Substitutions in a minibinder against a GIY-YIG nuclease family protein

The target was a GIY-YIG nuclease family protein from Gammaproteobacteria.

Target sequence: MNISLARLDAREKWSVYLILASDTSLYCGITNDVERRFKQHQTGKGAKYFRGRQPVKVAWQLNNLTHRQAAAIEPKIKKLSRKRKCQLVNQQSNYSELEQILATK

Starting binder sequence: SEEEEDERLFRLRLRMFKEAVAYLVRTGRAKKGGEKAFIEKVAKRVEKVLGKKGAKEFKKEAKKIYKRALEEAKANQ

Co-folded model of the target and the binder:
């Protein structure tokens, strides 16, 4: 069976993440390999966001998502206030806790 | 309570500044103007975000954070 079909997305392990930047902002993205993506951001091969900011560390991540799930979650996290993003980081929120944060307000 | 959550968020944001300083020093991105100039630059950012209380608390530890990050950079060379 060829695994290049749409079902491959269900087997890929996607993550949503927040990266602490050197100006202390929190950058939200998605990827199927957080370590590789972080290195891309570090070396100038990633998001333009890091052209004037250094990626300090992955402050929070949520793993084991399908691509569709990650793509749906990303914009919702981007819309969160800084306070709510910090809540995710401080609590190291799992999926259920993230849903609770997204449902409030 | 709201006061307790605000205090936790203040401490988290202050910690984020400290982590950013350590990273920038460790990776050689804080050399311009030396330790004092760099710490004052960051403290101005801290004051803008966390007020005078935040800047004062940042400065209490900033020199130690800077020096430790330099030693860590040497150990990794």
């Amino acid at each position: 069976m060829n695994i290049s079909l749409a079902r491959l997305d269900a087997r890929e392990k996607w993550s949503v993440y927040l990266i602490l930047a050197s100006d202390t902002s929190l950058y939200c993205g998605i990827t199927n390999d957080v370590e590789r993506r972080f290195k891309q951001h570090q070396t100038g091969k990633g998001a333009k966001y890091f052209r004037g900011r250094q990626p300090v560390k992955v402050a929070w991540q949520l793993n084991n998502l399908t691509h569709r799930q990650a793509a749906a979650i990303e914009p919702k996290i981007k819309k969160l206030s800084r306070k709510r993003k910090c809540q995710l980081v401080n609590q190291q929120s799992n999926y259920s806790e993230l849903e609770q944060i997204l449902a409030t307000k | 309570s709201e006061e307790e959550e605000d205090e936790r968020l203040f401490r988290l944001r202050l910690r984020m500044f400290k982590e950013a300083v350590a990273y920038l020093v460790r990776t050689g991105r804080a050399k311009k103007g030396g330790e004092k100039a760099f710490i004052e630059k960051v403290a101005k950012r801290v004051e803008k975000v966390l007020g005078k209380k935040g800047a004062k608390e940042f400065k209490k530890e900033a020199k130690k954070i800077y020096k430790r990050a330099l030693e860590e950079a040497k150990a990794n060379q």

All structures and binding outcomes here were predicted by computation, and none was measured in an assay.

Variant 1. Grafting L12Y+F17I onto the starting binder greatly loosened its predicted grip on the target. Both positions lay in the binder's first helix, where Leu12 had packed against target Cys86, Val89 and Asn90, and Phe17 against target Thr24. The variant could not be placed reliably, so its contacts were unknown. A tyrosine ring may have been too bulky at position 12, but the two effects could not be separated. The starting design remained the parent sequence.

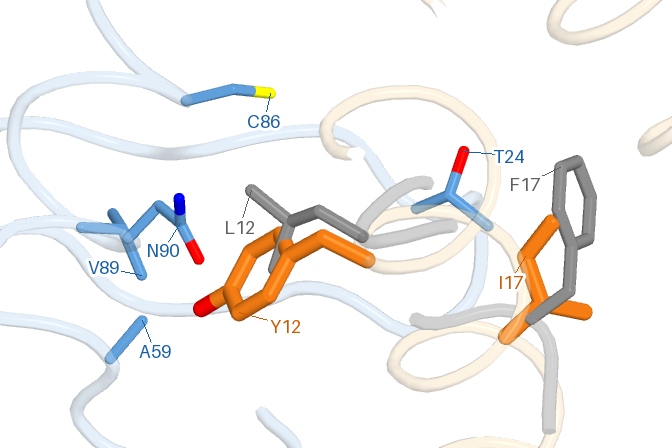
L12Y+F17I near target Thr24, Cys86, Val89 and Asn90, with old side chains in gray, new ones in orange and target residues in blue. In every panel, a dashed line is a polar contact in that particular model; the text counts only contacts that most of the models share.

Variant 2. For K18R+Y23F, the computed verdict on binding was favorable. Binder position 18 made no lasting target contact as lysine or arginine. Phe23, further along the first helix, lay against target Gln54 and Val56 just as Tyr23 had. This suggested that the ring did the packing and the hydroxyl was dispensable, although the unchanged contacts did not explain the gain. Both substitutions entered the parent sequence.

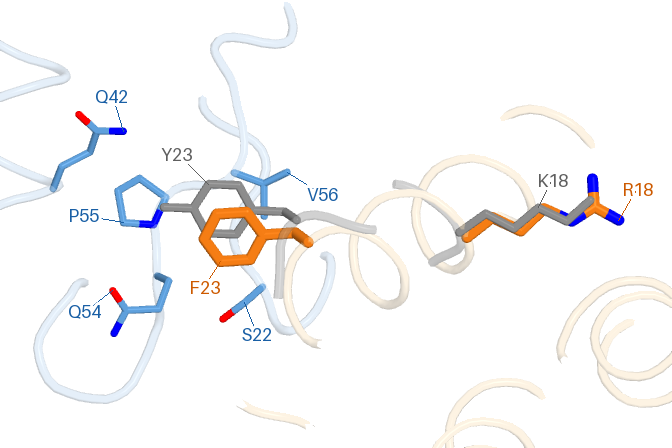
K18R+Y23F, with target residues including Ser22, Gln54, Pro55 and Val56.

Variant 3. With L12V+M16L on the binder, predicted binding fell far below that of the parent sequence. The shorter Val12 kept target Asn90 but no longer reached Cys86 or Val89. One helical turn away, Leu16 retained methionine's contacts with target Leu20 and Leu26 but also lost Val89. Binder Phe23 picked up target Ser22, yet the thinner hydrophobic packing against the target helix probably mattered more. Neither substitution was kept.

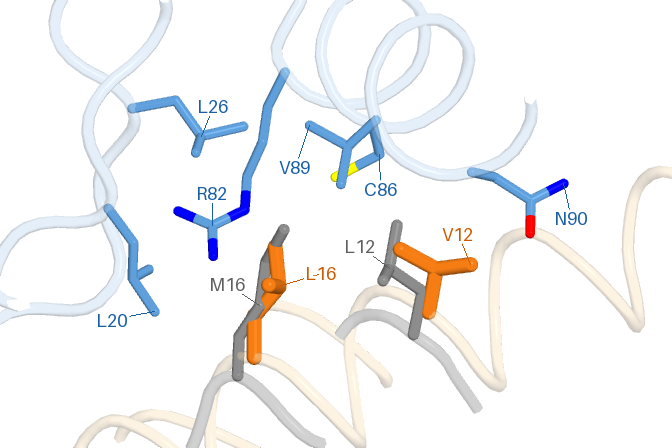
L12V+M16L among target Leu20, Leu26, Cys86, Val89 and Asn90.

Variant 4. When E5H+M16I was present, the binder's modelled hold weakened sharply. Binder Glu5 had only grazed target Gln87, and His5 only grazed Lys83. Ile16 touched target Leu20 and Thr24, giving up Leu26 and Val89, and the salt bridge from binder Asp6 to target Lys83 disappeared amid other shifts. Methionine's long, flexible chain may have spanned this patch better than either branched replacement, though neither was tested alone. The parent sequence stood.

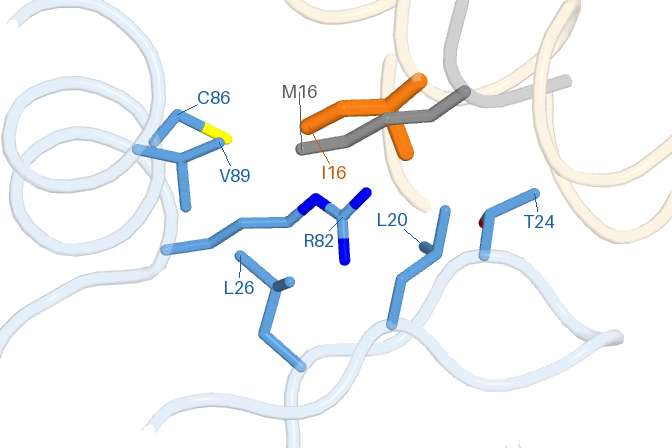
M16I beside target Leu20, Thr24, Leu26 and Val89.

Variant 5. Introducing A20V+R29L cost the parent sequence much of its predicted grip. Binder Ala20, in the first helix, had rested on target Ser22. Val20 also reached Leu20 and Thr24, but binder Leu24 lost its own contact with Ser22. In the following binder loop, Leu29 lay against target Gln54 as arginine had. The extra bulk at position 20 may have wedged the helix away, so that added contacts meant a poorer fit. The pair was discarded.

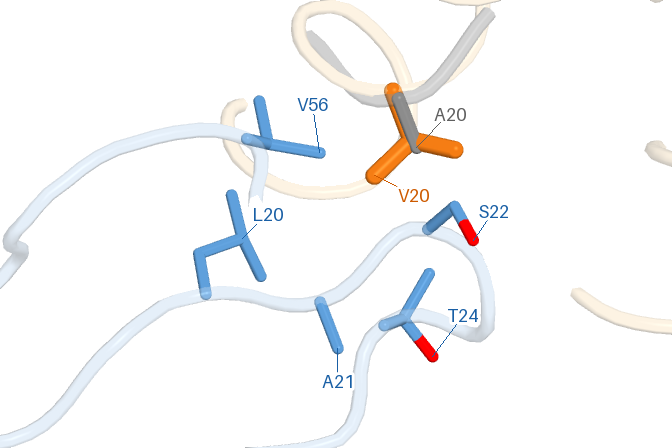
A20V facing target Leu20, Ala21, Ser22 and Thr24.

Variant 6. In the case of L9F+R29Y, the predicted effect on binding was strongly unfavorable. Leu9, early in the binder's first helix, had packed against target Lys83 and Cys86, while binder Arg29 had met Gln54 at the other end of the interface. No dependable arrangement of the complex emerged. Either aromatic ring might have been hard to accommodate, and neither was adopted.

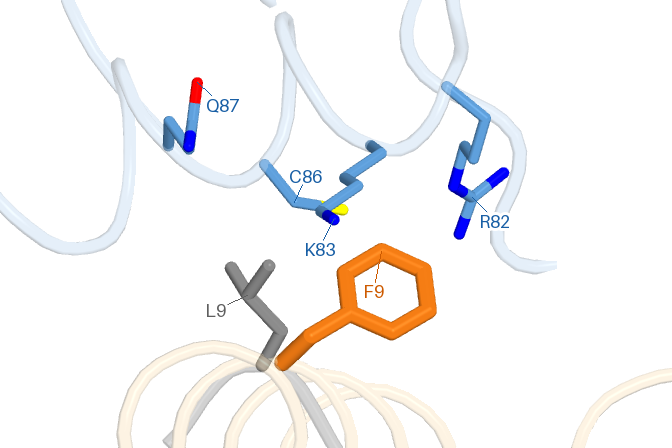
L9F near target Lys83, Cys86 and Gln87, with the variant overlaid on the earlier design's pose.

Variant 7. A20L+L24F on the binder sent computed binding far down relative to the parent sequence. Binder Ala20 and Leu24, a turn apart, had both touched Ser22 in a target loop. With both enlarged, the binder's position became uncertain. Crowding around that loop was a plausible cause, consistent with variant 5, and the smaller residues stayed.

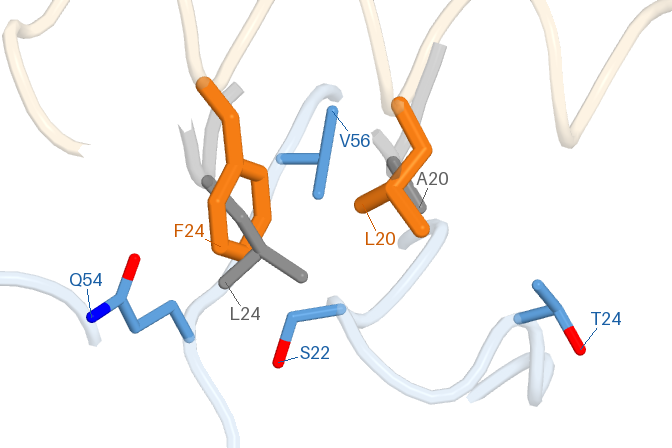
A20L+L24F near target Ser22, Thr24, Gln54 and Val56.

Variant 8. With L9F+E19N in place, the binder's hold was predicted to slacken greatly, and the model gave no trustworthy pose. Binder Glu19 had packed against target Lys57 and formed a salt bridge with it, which neutral asparagine could not reproduce. Phe9 again replaced the leucine that lay on target Lys83 and Cys86. Its presence in two poor variants cast suspicion on it without isolating its effect. The parent sequence was unchanged.

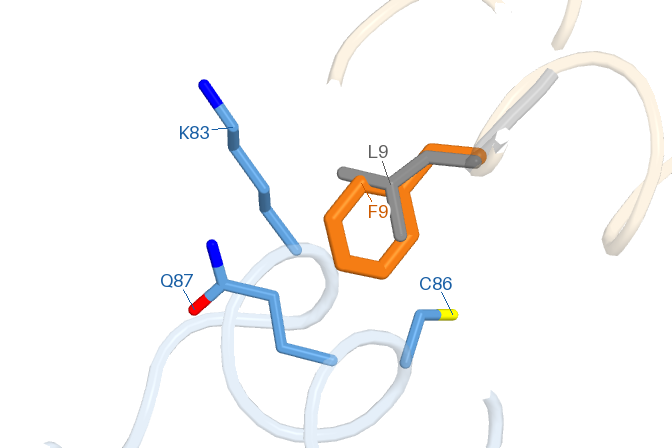
L9F beside target Lys83, Cys86 and Gln87, with the variant superimposed on the earlier design's pose.

Variant 9. Adding D6H+R29A to the parent sequence severely weakened its modelled grip. Histidine removed the negative charge that binder Asp6 had paired with target Lys83, and alanine removed most of the side chain that had rested on target Gln54. Trimming both ends of the interface at once may have been too much, but no reliable complex was available to check this. Both substitutions were dropped.

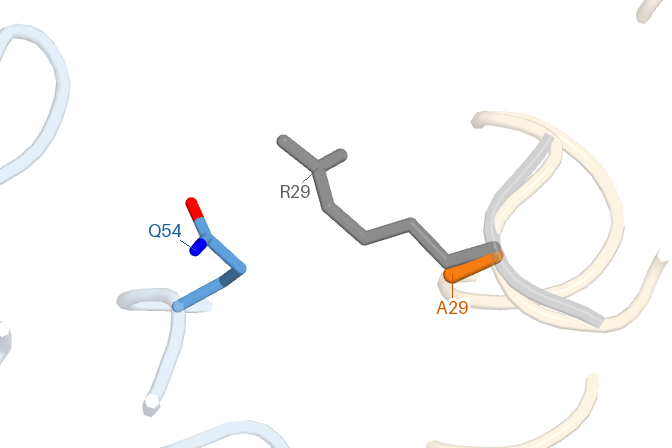
R29A near target Gln54, with the variant placed on the earlier design's pose.

Variant 10. For A20S, the prediction for binding was favorable. Binder Ser20 kept alanine's contact with target Ser22 and added a hydrogen bond to the backbone of target Ala21. Serine apparently supplied a polar partner while remaining small enough for the site. Elsewhere, binder Arg13 left the like-charged target Arg82 and hydrogen-bonded to Thr24, binder Arg8 gained a backbone hydrogen bond with target Asn90, and binder Phe38 met target Asp23. The binder's Asp6 salt bridge and its Phe17 contact with target Thr24 were lost, so neither seemed essential. A20S joined the parent sequence.

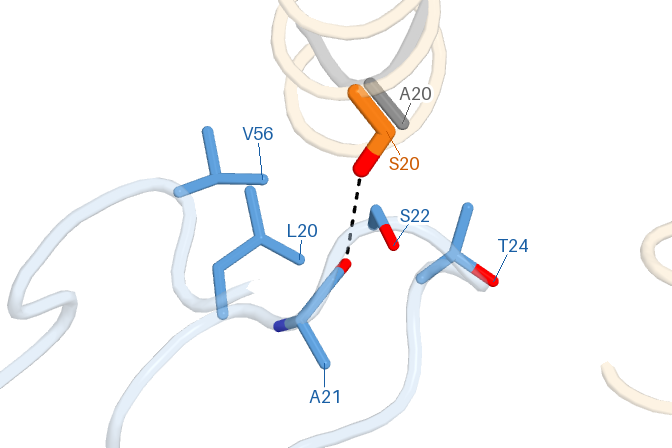
A20S next to target Leu20, Ala21, Ser22 and Thr24.

Variant 11. L12M+R29M on the binder left predicted binding far below the parent sequence, with no credible placement on the target. Binder Leu12 had covered target Cys86, Val89 and Asn90, and binder Arg29 had touched Gln54. Larger, smaller and more flexible replacements had now all fared badly at position 12, suggesting a need for leucine's particular shape, although each came with a second substitution. This pair was set aside.

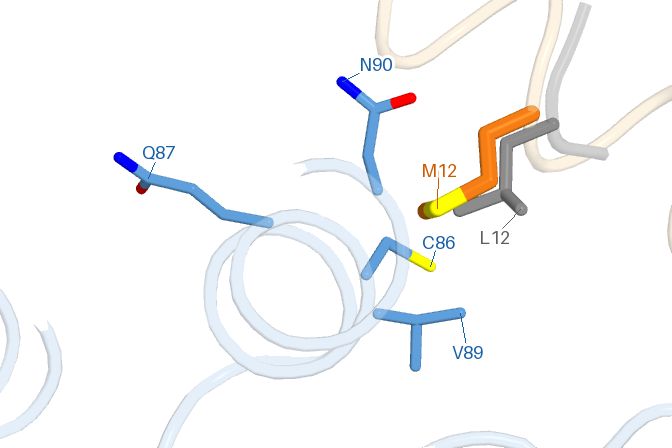
L12M beside target Cys86, Gln87, Val89 and Asn90.

Variant 12. Once L70E was present, the computed hold loosened. Position 70, in the binder's third helix, had no stable target contact before or after. Even so, binder Ser20 moved its hydrogen bond from the backbone of target Ala21 to that of Ser22, binder Arg8 lost target Asn90, and binder Arg13 left target Thr24 for the vicinity of Arg82. Replacing a hydrophobic residue with a charge may have disturbed the binder's own helix packing. Leu70 was retained.

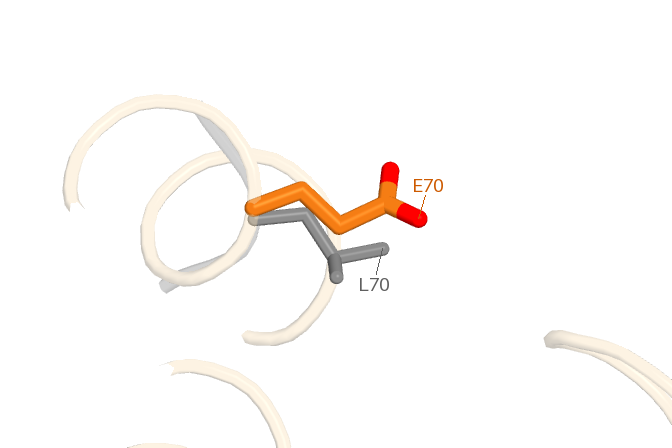
L70E with the old binder overlaid on the new pose, and no target residue close enough to be drawn.

Variant 13. Grafting F23L+V42N onto the parent sequence greatly reduced its expected grip. Binder Phe23 had by then spanned target Ser22, Gln54 and Val56, whereas Leu23 reached only Val56. Asn42, in the binder's second helix, kept valine's contact with target Thr24 and added a hydrogen bond to it. Binder Val49 lost target Arg82, and binder Arg13 moved against that like charge. Losing the broad aromatic face was a plausible cause, though Asn42 could have contributed. Neither was carried forward.

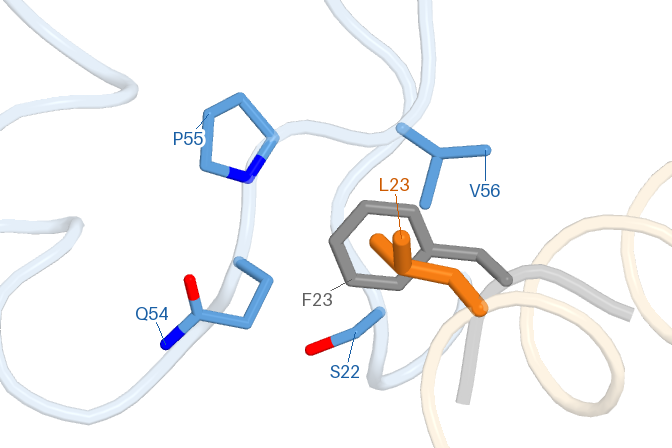
F23L facing target Ser22, Gln54, Pro55 and Val56.

Variant 14. For R45V, the modelled verdict on binding was strongly unfavorable. From the binder's second helix, Arg45 had formed a salt bridge with target Asp23 and hydrogen bonds to its backbone and to Thr24. Val45 made no persistent contact, and binder Phe38 and Val42 also lost target Asp23 and Thr24. Arginine's reach and charge evidently anchored this helix, outweighing any repulsion from nearby target Arg82. Arg45 stayed.

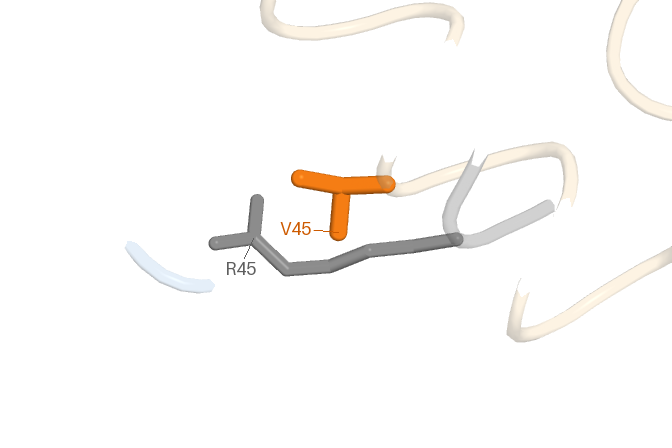
R45V with the old binder superimposed on the new pose, and no target residue near enough to be shown.

Variant 15. R13Q+A69V on the binder raised predicted binding above that of the parent sequence. Binder Arg13 had hydrogen-bonded to target Thr24 but, in several other models, had sat close to the positive Arg82. Neutral Gln13 hydrogen-bonded to Arg82 instead, and binder Arg45 gained packing on target Asp23. Position 69, in the third helix, stayed clear of the target as either residue. Turning a possible repulsion into a hydrogen bond was an attractive explanation, but a contribution from Val69 could not be excluded. Both entered the parent sequence.

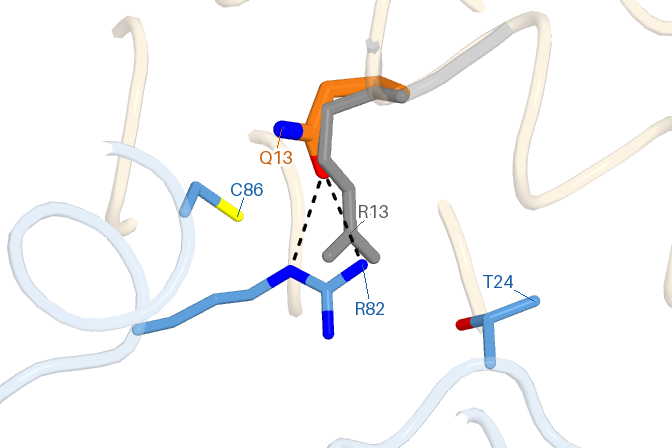
R13Q among target Thr24, Arg82 and Cys86.

Variant 16. With V42T present, the predicted hold stayed about the same. Binder Thr42, similar in shape to valine, still packed against target Thr24, while binder Arg45 traded its packing on target Asp23 for a hydrogen bond to Thr24. Position 42 thus seemed to tolerate a hydroxyl without profiting from it. The parent sequence kept Val42.

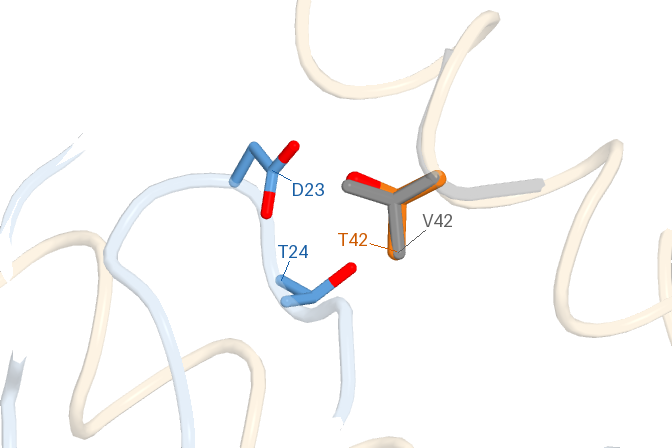
V42T beside target Asp23 and Thr24.

Variant 17. Putting S20R into the parent sequence drastically loosened its computed grip. Binder Ser20 had fitted against target Ser22 and bonded to the Ala21 backbone, whereas the arginine variant had no well-defined pose. As with valine and leucine, the likeliest reason was lack of room, and here no second substitution clouded the result. Ser20 was retained.

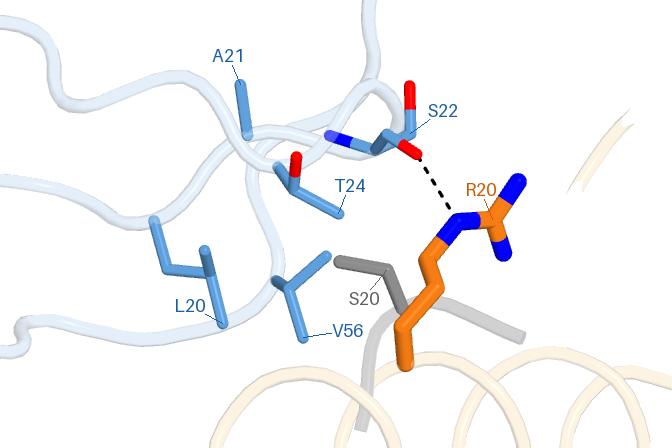
S20R near target Leu20, Ala21, Ser22 and Thr24.

Variant 18. For R15N, the predicted effect on binding was neutral. Arg15, in the binder's first helix, had only brushed target Val89, and Asn15 made no consistent contact. The position appeared to contribute little, and the substitution was not adopted.

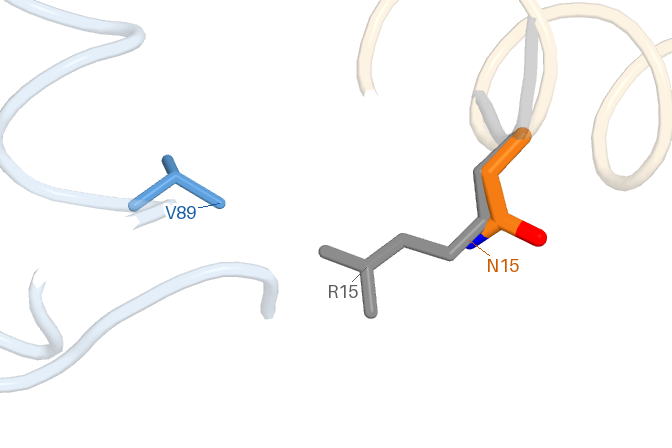
R15N near target Val89.

The best design was variant 15, which carried R13Q+K18R+A20S+Y23F+A69V relative to the start. It was predicted to bind far better than the starting binder, with a confidently modelled interface.

Final binder sequence: SEEEEDERLFRLQLRMFRESVAFLVRTGRAKKGGEKAFIEKVAKRVEKVLGKKGAKEFKKEAKKIYKRVLEEAKANQ

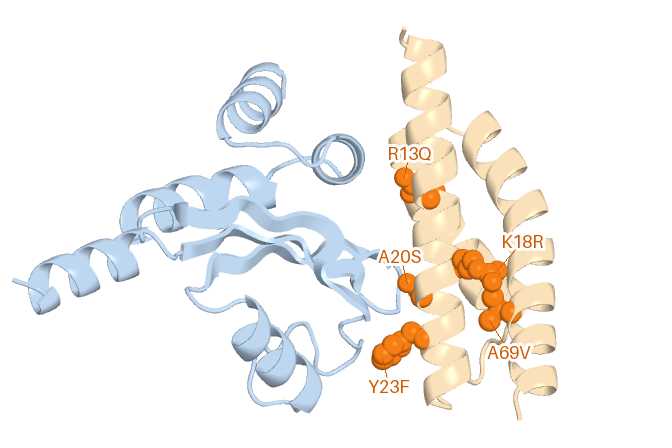
The whole final complex, with the target in pale blue, the binder in pale orange and side chains that differ from the start as orange spheres.

The predictions favored a first helix with closely fitted hydrophobic side chains: binder Leu9 on target Lys83 and Cys86, Leu12 on Cys86, Val89 and Asn90, Met16 on Leu20, and an aromatic ring at position 23 across Ser22, Gln54 and Val56. Binder Glu19 paired with target Lys57, Leu24 touched Ser22 and Arg29 rested on Gln54. Replacements at these positions were all tested in pairs, so the individual preferences remained tentative.

The clearest predicted preferences were a small hydrogen-bonding residue at binder position 20, facing the target Ala21 backbone, and arginine at position 45, engaging target Asp23. Neutral, polar glutamine appeared to suit position 13 opposite target Arg82, and position 42 accepted valine or threonine against target Thr24. The predictions argued against bulk at position 20, a short hydrophobic residue at 45, reshaping the packing residues at 9, 12 and 16, and replacing Leu70 with an acidic residue, even though it lay away from the target.